# A nanobody against a betaproteobacterial thioesterase domain-containing protein

The target is a thioesterase domain-containing protein from Betaproteobacteria.

Target sequence: MSGKPSKRALAQLLGRSRFMRAYGFQLVSADDDSCTISMPFRRALERPGGTVNGPALMAAADCAMWMAIKRHIGIEHDAVTAELNTAFLNAARRETVYCTARILKLGKRMIYGTAECHDRRGKLFTHHSVTYARI

Starting nanobody, numbered sequentially like the target: QVQLVESGGGLVQAGGSLRLSCAASGFTSSITAMRWYRQAPGKEREWVAAIIAAGGKAYYADSVKGRFTISRDNAKNTVYLQMNSLKPEDTAVYYCNVLSRRGNGPTEEYWGQGTQVTVSA

This is the structural model for those sequences.
Amino acid sequence: MSGKPSKRALAQLLGRSRFMRAYGFQLVSADDDSCTISMPFRRALERPGGTVNGPALMAAADCAMWMAIKRHIGIEHDAVTAELNTAFLNAARRETVYCTARILKLGKRMIYGTAECHDRRGKLFTHHSVTYARI
Amino acid sequence: QVQLVESGGGLVQAGGSLRLSCAASGFTSSITAMRWYRQAPGKEREWVAAIIAAGGKAYYADSVKGRFTISRDNAKNTVYLQMNSLKPEDTAVYYCNVLSRRGNGPTEEYWGQGTQVTVSA
């Protein structure tokens, strides 16, 4: 097996995902401690009142966690979301959202971590616990 | 007790450089972001730059992008602001600001006393 995937390899994987294209996710950073993606504001992601809708924030968290997992287990190995819990803490207005995921437990079958959506100033929009199952 | 101690301010000619430091101590919770703000006389305080603890990524206000660099020494819990190509409109009191959290608890915010930066024409 190869070593851990580079940021470029992970970004390429993210760019190939048709499911994720509607959100515009971009890989900002990927290292042993965490992975961060960005989600630009798009009108399709707006709820009434000019804020980013909740499902989009949940998708960002799932994507950030997915990138973190691929960083650790390799692009050729797979895992699927088993559980995602979300706390909505502050509204994300018409702005770019950043989501940072960290793996807390890398088990044989189950992977557990957290993800947080925030702005570039550190304001926290959401907190998530995320469980993936290796397949 | 939490303390934020800024240093490195002063008088500099336009086009010059300064490096600000902020030493953070006394935290019993996890620092989540270290930030710089500034306030010019008669104006509202404005955000300048932030470095997010998770991932270590730096962000900047549009007015300072390309001229200022924020960095952190994790071992010393110290944040720096390298200010290059300074302009008279950068004249302000610069404040260190730190966000911290204990687990998933509420965010706590701390401010330094500020350090004066004056840029002469």

All structures and binding effects described here are predicted by computation, and none is measured.

## CDR2 and the target's strands

The first step changes the binder's alanine 54 to isoleucine and glycine 105 to glutamine, and predicted affinity rises sharply. Ala54 only grazes the target's Ser34 and Thr100, whereas Ile54 lies against target Thr100, Arg102 and Glu116. These polar side chains have carbon-rich portions that a hydrophobic group can cover. Position 105 has no lasting contact either way, so Ile54 is the likelier contributor. This design becomes the parent sequence.

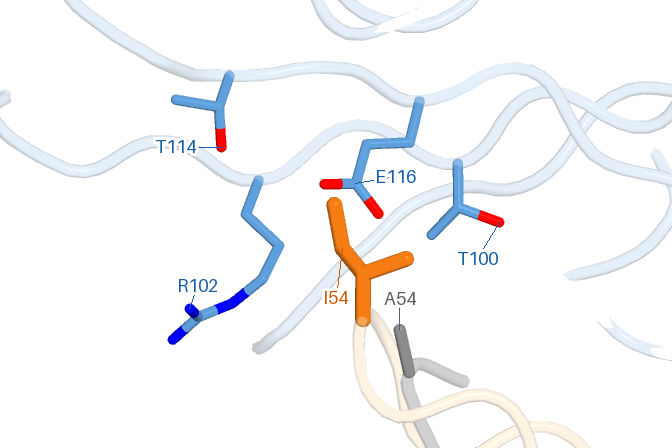
Alanine 54 to isoleucine, with the old side chain gray, the new one orange, and target Thr100, Arg102 and Glu116 blue. Only one of the repeated predictions is pictured each time, with dashes for its possible hydrogen bonds; the text counts only contacts that most of the models share.

Changing alanine 53 to valine and isoleucine 54 back to alanine ranks far worse, and the parent sequence stays. Neither residue at 53 holds a target contact, while Ala54 loses target Glu116 and only brushes Thr100 and Arg102. Since the binder's Gln105 is still present, this supports a role for Ile54, although Val53 could carry its own cost.

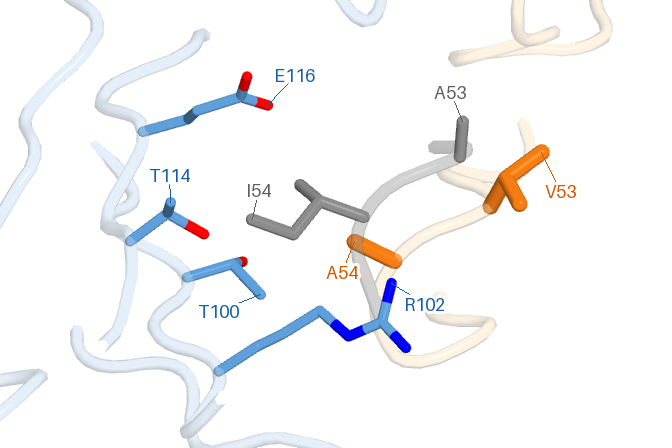
Isoleucine 54 to alanine and alanine 53 to valine, near target Thr100, Arg102 and Glu116.

With arginine 35 changed to leucine and glycine 55 to isoleucine, predicted affinity falls steeply and the pair is dropped. No reliable binding arrangement emerges, so only the old contacts can guide us. The binder's Arg35, in CDR1, hydrogen-bonds to the backbone of target Arg121, which a leucine side chain cannot do. Gly55 skims target Ser34, Thr100 and Arg102, where isoleucine may not fit.

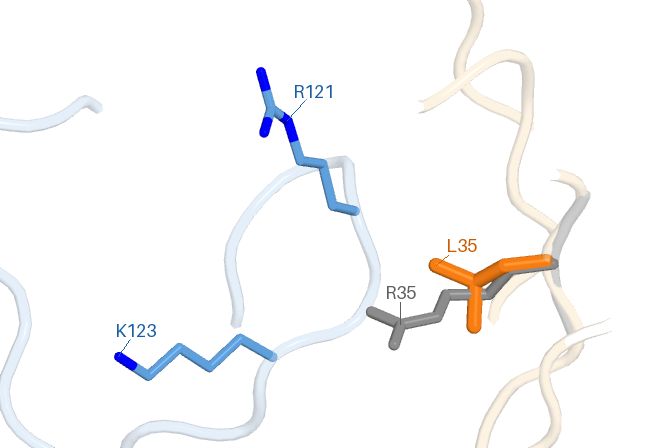
Arginine 35 to leucine, overlaid on the parent pose beside target Arg121 and Lys123.

The next step changes lysine 57 to arginine, serine 100 to alanine and threonine 107 to serine. Predicted affinity increases, making this the parent sequence. Arg57 rests on target Val28 as lysine did, the binder's position 100 remains without a stable contact, and Ser107 trades packing on target Leu124 for light contact with Asn90 and Leu124. The contacts do not explain the gain.

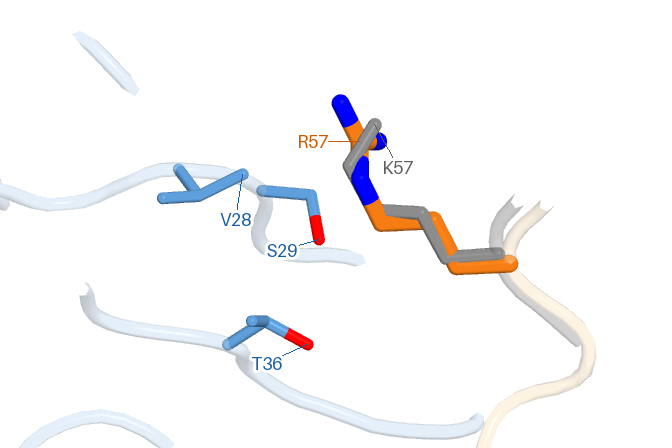
Lysine 57 to arginine, near target Val28, Ser29 and Thr36.

## CDR3 and its neighbors around target Leu124

Arginine 101 to asparagine, together with serine 107 to tyrosine, is far inferior by the score and is not kept. The binder's Arg101 lies along target Leu89, Leu124 and His127, forms a salt bridge with Glu116 and hydrogen-bonds to His127. Short, neutral Asn101 only grazes the two leucines. Tyr107 settles against target Asn90, Lys123 and Leu124, but that added contact apparently cannot compensate.

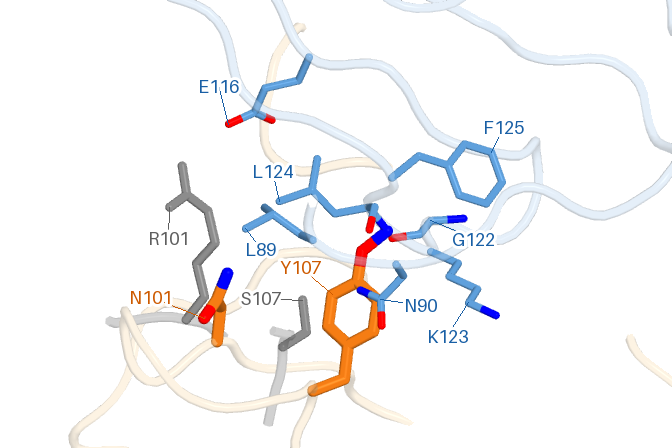
Arginine 101 to asparagine and serine 107 to tyrosine, among target Leu89, Asn90, Glu116, Lys123 and Leu124.

Changing serine 30 to threonine and proline 106 to glycine ranks better and gives the new parent sequence. Position 30 has no persistent contact, and Gly106, like proline, only brushes target Leu89. The gains appear elsewhere: binder Thr32 meets target Leu124, Leu99 meets target Gly122, and Ser107 hydrogen-bonds to target Asn90. Glycine's flexibility may let CDR3 settle, though neither change is tested alone.

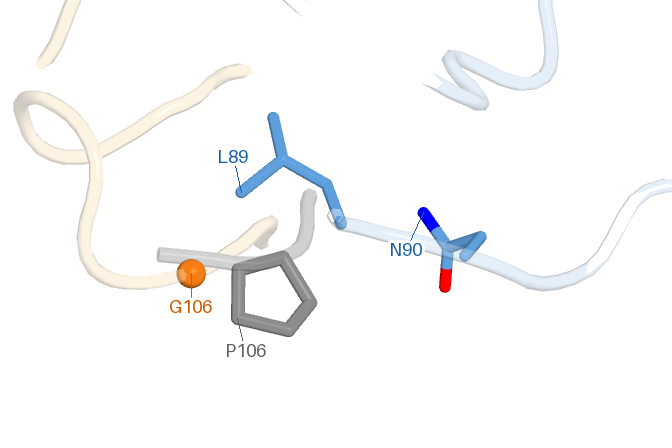
Proline 106 to glycine, beside target Leu89 and Asn90.

When threonine 32 changes to phenylalanine, glycine 55 to glutamine and glycine 106 to leucine, predicted affinity decreases greatly, so the parent sequence stands. The complex cannot be modelled with confidence. All three changes add bulk close to the target: Thr32 sits against its Leu124, Gly55 near its Ser34 and Thr100, and Gly106 near its Leu89. Crowding at any of these is plausible.

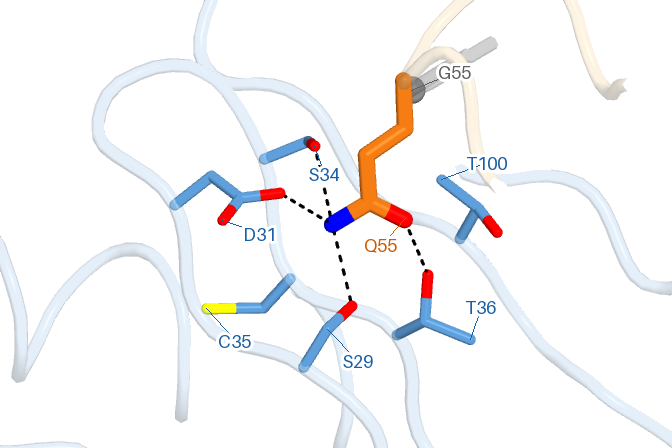
Glycine 55 to glutamine, near target Ser34, Thr36 and Thr100.

Isoleucine 54 to glutamate with leucine 99 to glutamine ranks much worse and is set aside. Glu54 gains a salt bridge with target Arg102 but gives up the packing on Thr100 and Glu116. Gln99 hydrogen-bonds to the backbone of target Gly122 and Leu124, while binder Thr32 loses its contact with Leu124. Polar groups must shed water to pair up, and these new bonds may not repay that cost or the lost hydrophobic cover.

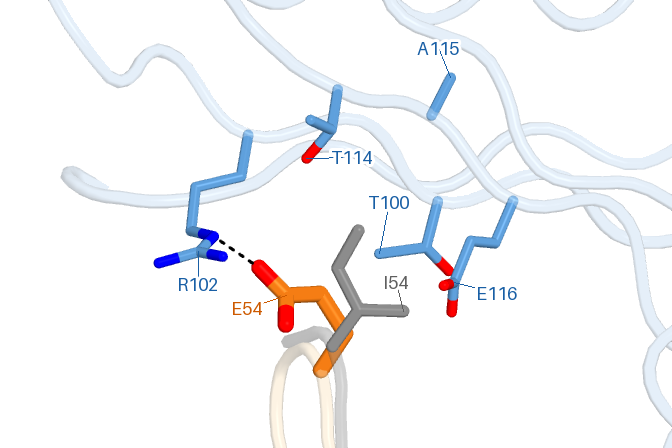
Isoleucine 54 to glutamate, near target Thr100, Arg102 and Glu116.

This step changes alanine 50 to tryptophan and arginine 101 to threonine. Predicted affinity falls a long way, and neither is retained. With no trustworthy pose, the causes are inferred. The binder's Ala50 already touches target Arg121, probably leaving little room for an indole ring, and threonine lacks the length and charge that let Arg101 pair with target Glu116.

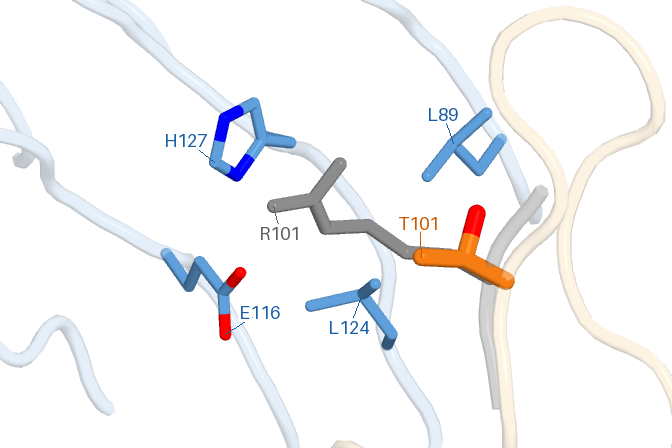
Arginine 101 to threonine, overlaid on the parent pose with target Leu89, Glu116, Leu124 and His127.

## CDR2 and CDR3 around target His118 and Glu116

Changing isoleucine 52 to tyrosine and glycine 55 to proline is greatly inferior by the score, and the parent sequence is unchanged. The binding position becomes uncertain. Binder Ile52 rests against target His118, where a larger ring may not fit. Proline restricts the backbone far more than glycine does, so it could reshape the CDR2 turn.

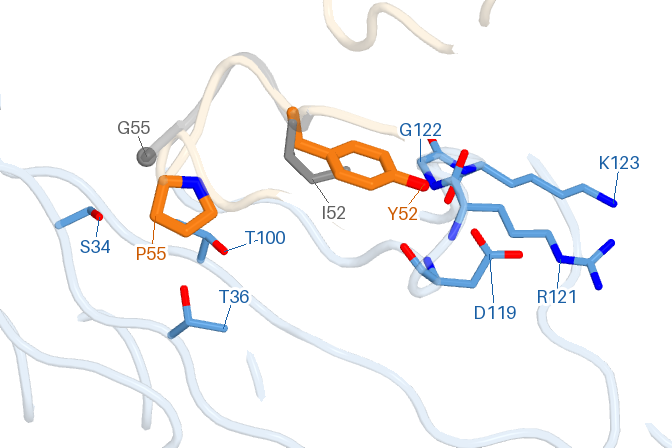
Isoleucine 52 to tyrosine and glycine 55 to proline, overlaid on the parent pose near target Ser34, Thr100 and Gly122.

After alanine 50 changes to leucine, isoleucine 54 to lysine and arginine 57 to asparagine, predicted affinity decreases sharply and the variant is discarded. No dependable pose is found. Leu50 may crowd target Arg121, and Lys54 would bring a positive charge near target Arg102 as well as Glu116. By now the binder's Arg57 only skims target Val28, Ser29 and Thr36, so its replacement is a less obvious suspect.

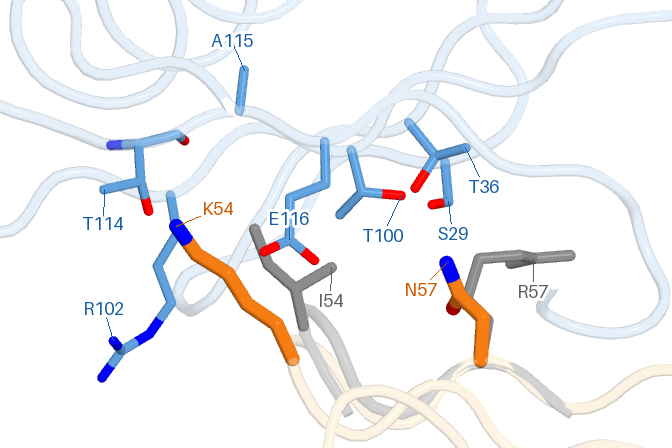
Isoleucine 54 to lysine and arginine 57 to asparagine, overlaid on the parent pose near target Thr36, Arg102 and Glu116.

Isoleucine 52 to leucine, paired with arginine 101 to lysine, ranks far worse and is not carried forward. The nanobody shifts on the target. Leu52 meets target Gly122 instead of His118, Lys101 holds no lasting contact, and binder Thr32, Ala33 and Ala50 lose their packing. Both changes look conservative, but leucine branches differently, and lysine lacks arginine's flat, hydrogen-bonding guanidinium group. Shape seems to matter at one or both sites.

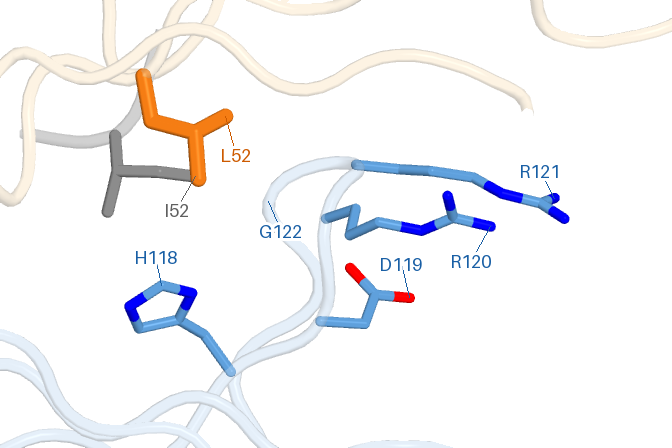
Isoleucine 52 to leucine, beside target His118, Arg121 and Gly122.

With glycine 55 changed to serine and arginine 101 to glutamine, predicted affinity falls markedly, leaving the parent sequence in place. Ser55, like glycine, makes only glancing contact. Gln101 keeps the packing on target Leu89 and Leu124 and hydrogen-bonds to Asn90, but loses Glu116 and His127. Binder Asn104 also leaves target Ala87. Covering the leucines seems insufficient without arginine's polar contacts, although Ser55 may share the blame.

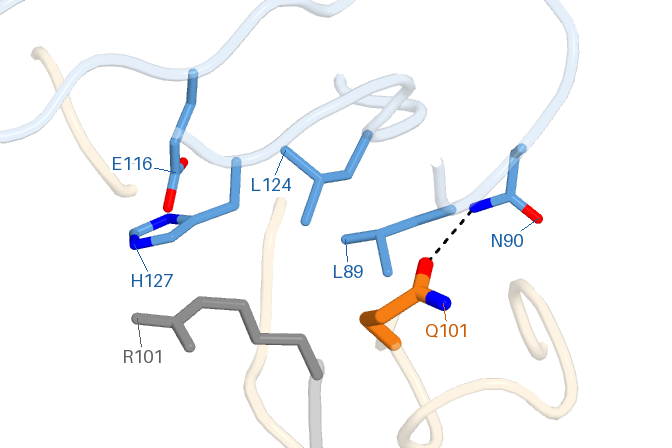
Arginine 101 to glutamine, among target Leu89, Asn90, Glu116, Leu124 and His127.

## The flanks of CDR2, from target Arg102 to Arg120

The step that changes isoleucine 54 to aspartate and arginine 57 to proline is far inferior by the score and is dropped. It yields no credible pose. Aspartate offers little hydrophobic surface to the patch Ile54 covers and would put a negative charge near target Glu116. Pro57 removes only light contacts but may distort the binder's backbone.

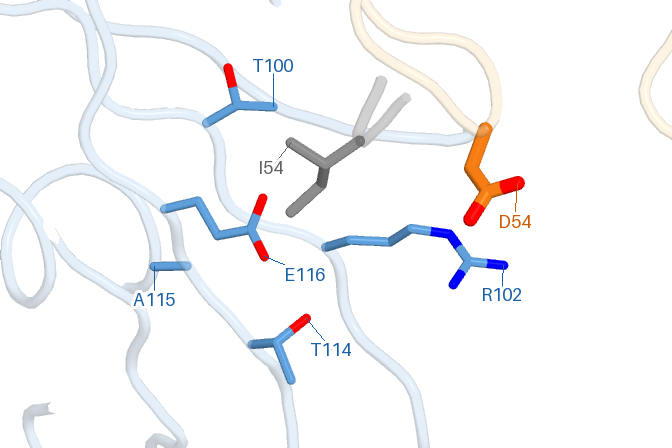
Isoleucine 54 to aspartate, overlaid on the parent pose with target Thr100, Arg102 and Glu116.

Changing alanine 33 to asparagine, tyrosine 59 to valine and asparagine 104 to isoleucine ranks much worse, and none is adopted. The modelled arrangement is unreliable. Each change alters an existing contact: binder Ala33 with target Gly122, Tyr59 with target Arg120, and Asn104 with target Ala87. An aromatic ring is a good partner for arginine, and valine offers much less surface, but the three effects cannot be separated.

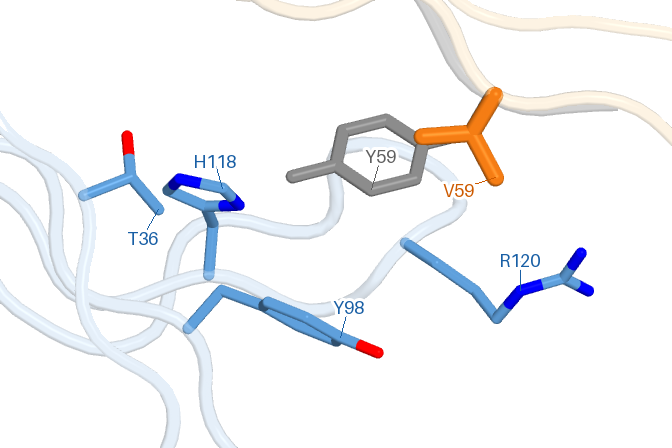
Tyrosine 59 to valine, overlaid on the parent pose near target Tyr98, His118 and Arg120.

For isoleucine 54 to threonine, tyrosine 59 to leucine and glycine 106 to phenylalanine, predicted affinity decreases steeply, and the parent sequence remains. No convincing complex is obtained. Threonine keeps isoleucine's branching but is smaller and more polar, Leu59 removes the ring facing target Arg120, and Phe106 adds bulk near target Leu89. Any of these could contribute.

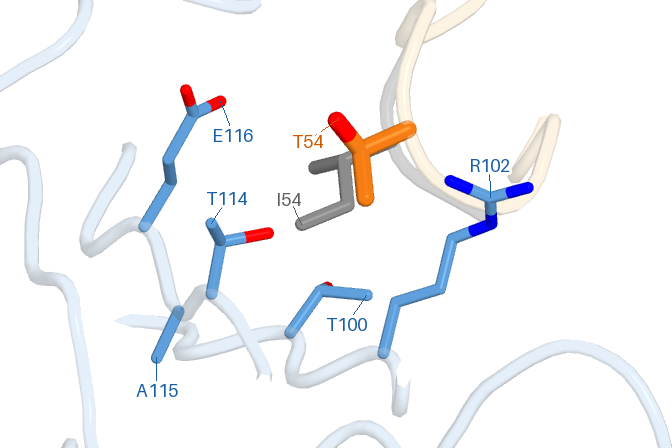
Isoleucine 54 to threonine, overlaid on the parent pose with target Thr100, Arg102 and Glu116.

Isoleucine 52 to leucine with glycine 55 to phenylalanine ranks far worse and is not kept. The nanobody's placement is again uncertain. Leu52 may give up target His118, as it did before, and Phe55 puts a large ring where glycine lies close to target Ser34 and Thr100. Every replacement of Gly55 has accompanied a large loss, suggesting a need for its small size or backbone freedom.

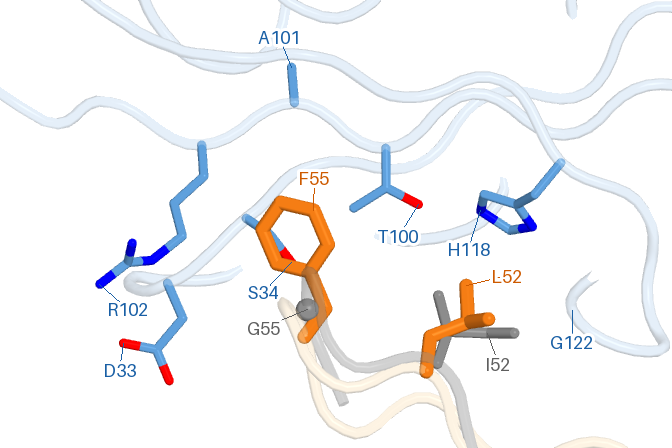
Isoleucine 52 to leucine and glycine 55 to phenylalanine, overlaid on the parent pose near target Ser34, Thr100 and His118.

## The whole interface

The best design is the parent sequence established when Thr30 and Gly106 enter, and it also carries Ile54, Arg57, Ala100, Gln105 and Ser107. It ranks far better than the start, and its interface is predicted with confidence.

Final sequence: QVQLVESGGGLVQAGGSLRLSCAASGFTSTITAMRWYRQAPGKEREWVAAIIAIGGRAYYADSVKGRFTISRDNAKNTVYLQMNSLKPEDTAVYYCNVLARRGNQGSEEYWGQGTQVTVSA

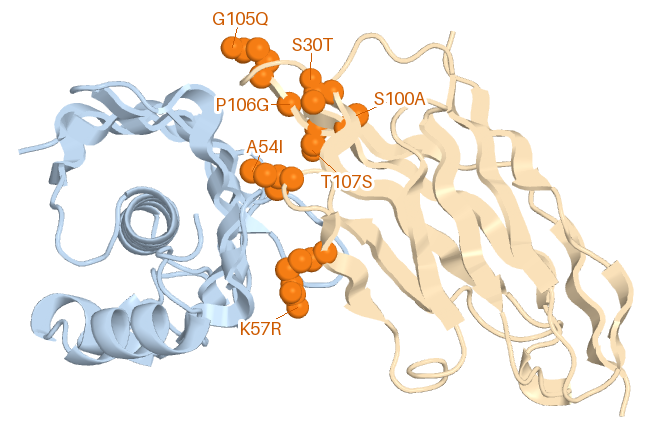
The final complex, with the target pale blue, the binder pale orange and side chains that differ from the start as orange spheres.

Because the changes come in groups, preferences at single positions are inferences. The predictions favor a sizeable hydrophobic residue at binder position 54, here isoleucine, over target Thr100, Arg102 and Glu116. They also favor arginine at 101, which combines packing on target Leu89 and Leu124 with polar bonds to Glu116 and His127.

Around the target's stretch from His118 to Leu124, the favored binder keeps Ile52 against His118, aromatic Tyr59 against Arg120, Arg35 bonded to the Arg121 backbone, and small residues at 32, 33 and 50. The binder's framework residues Trp47 and Tyr60 also hold this loop, though neither is varied.

The predictions disfavor replacing the binder's Gly55 or Arg101, adding bulk at 50 or 106, and putting small, polar or charged residues at 54. Extra hydrogen bonds or salt bridges do not appear to make up for losing the close fit these positions provide.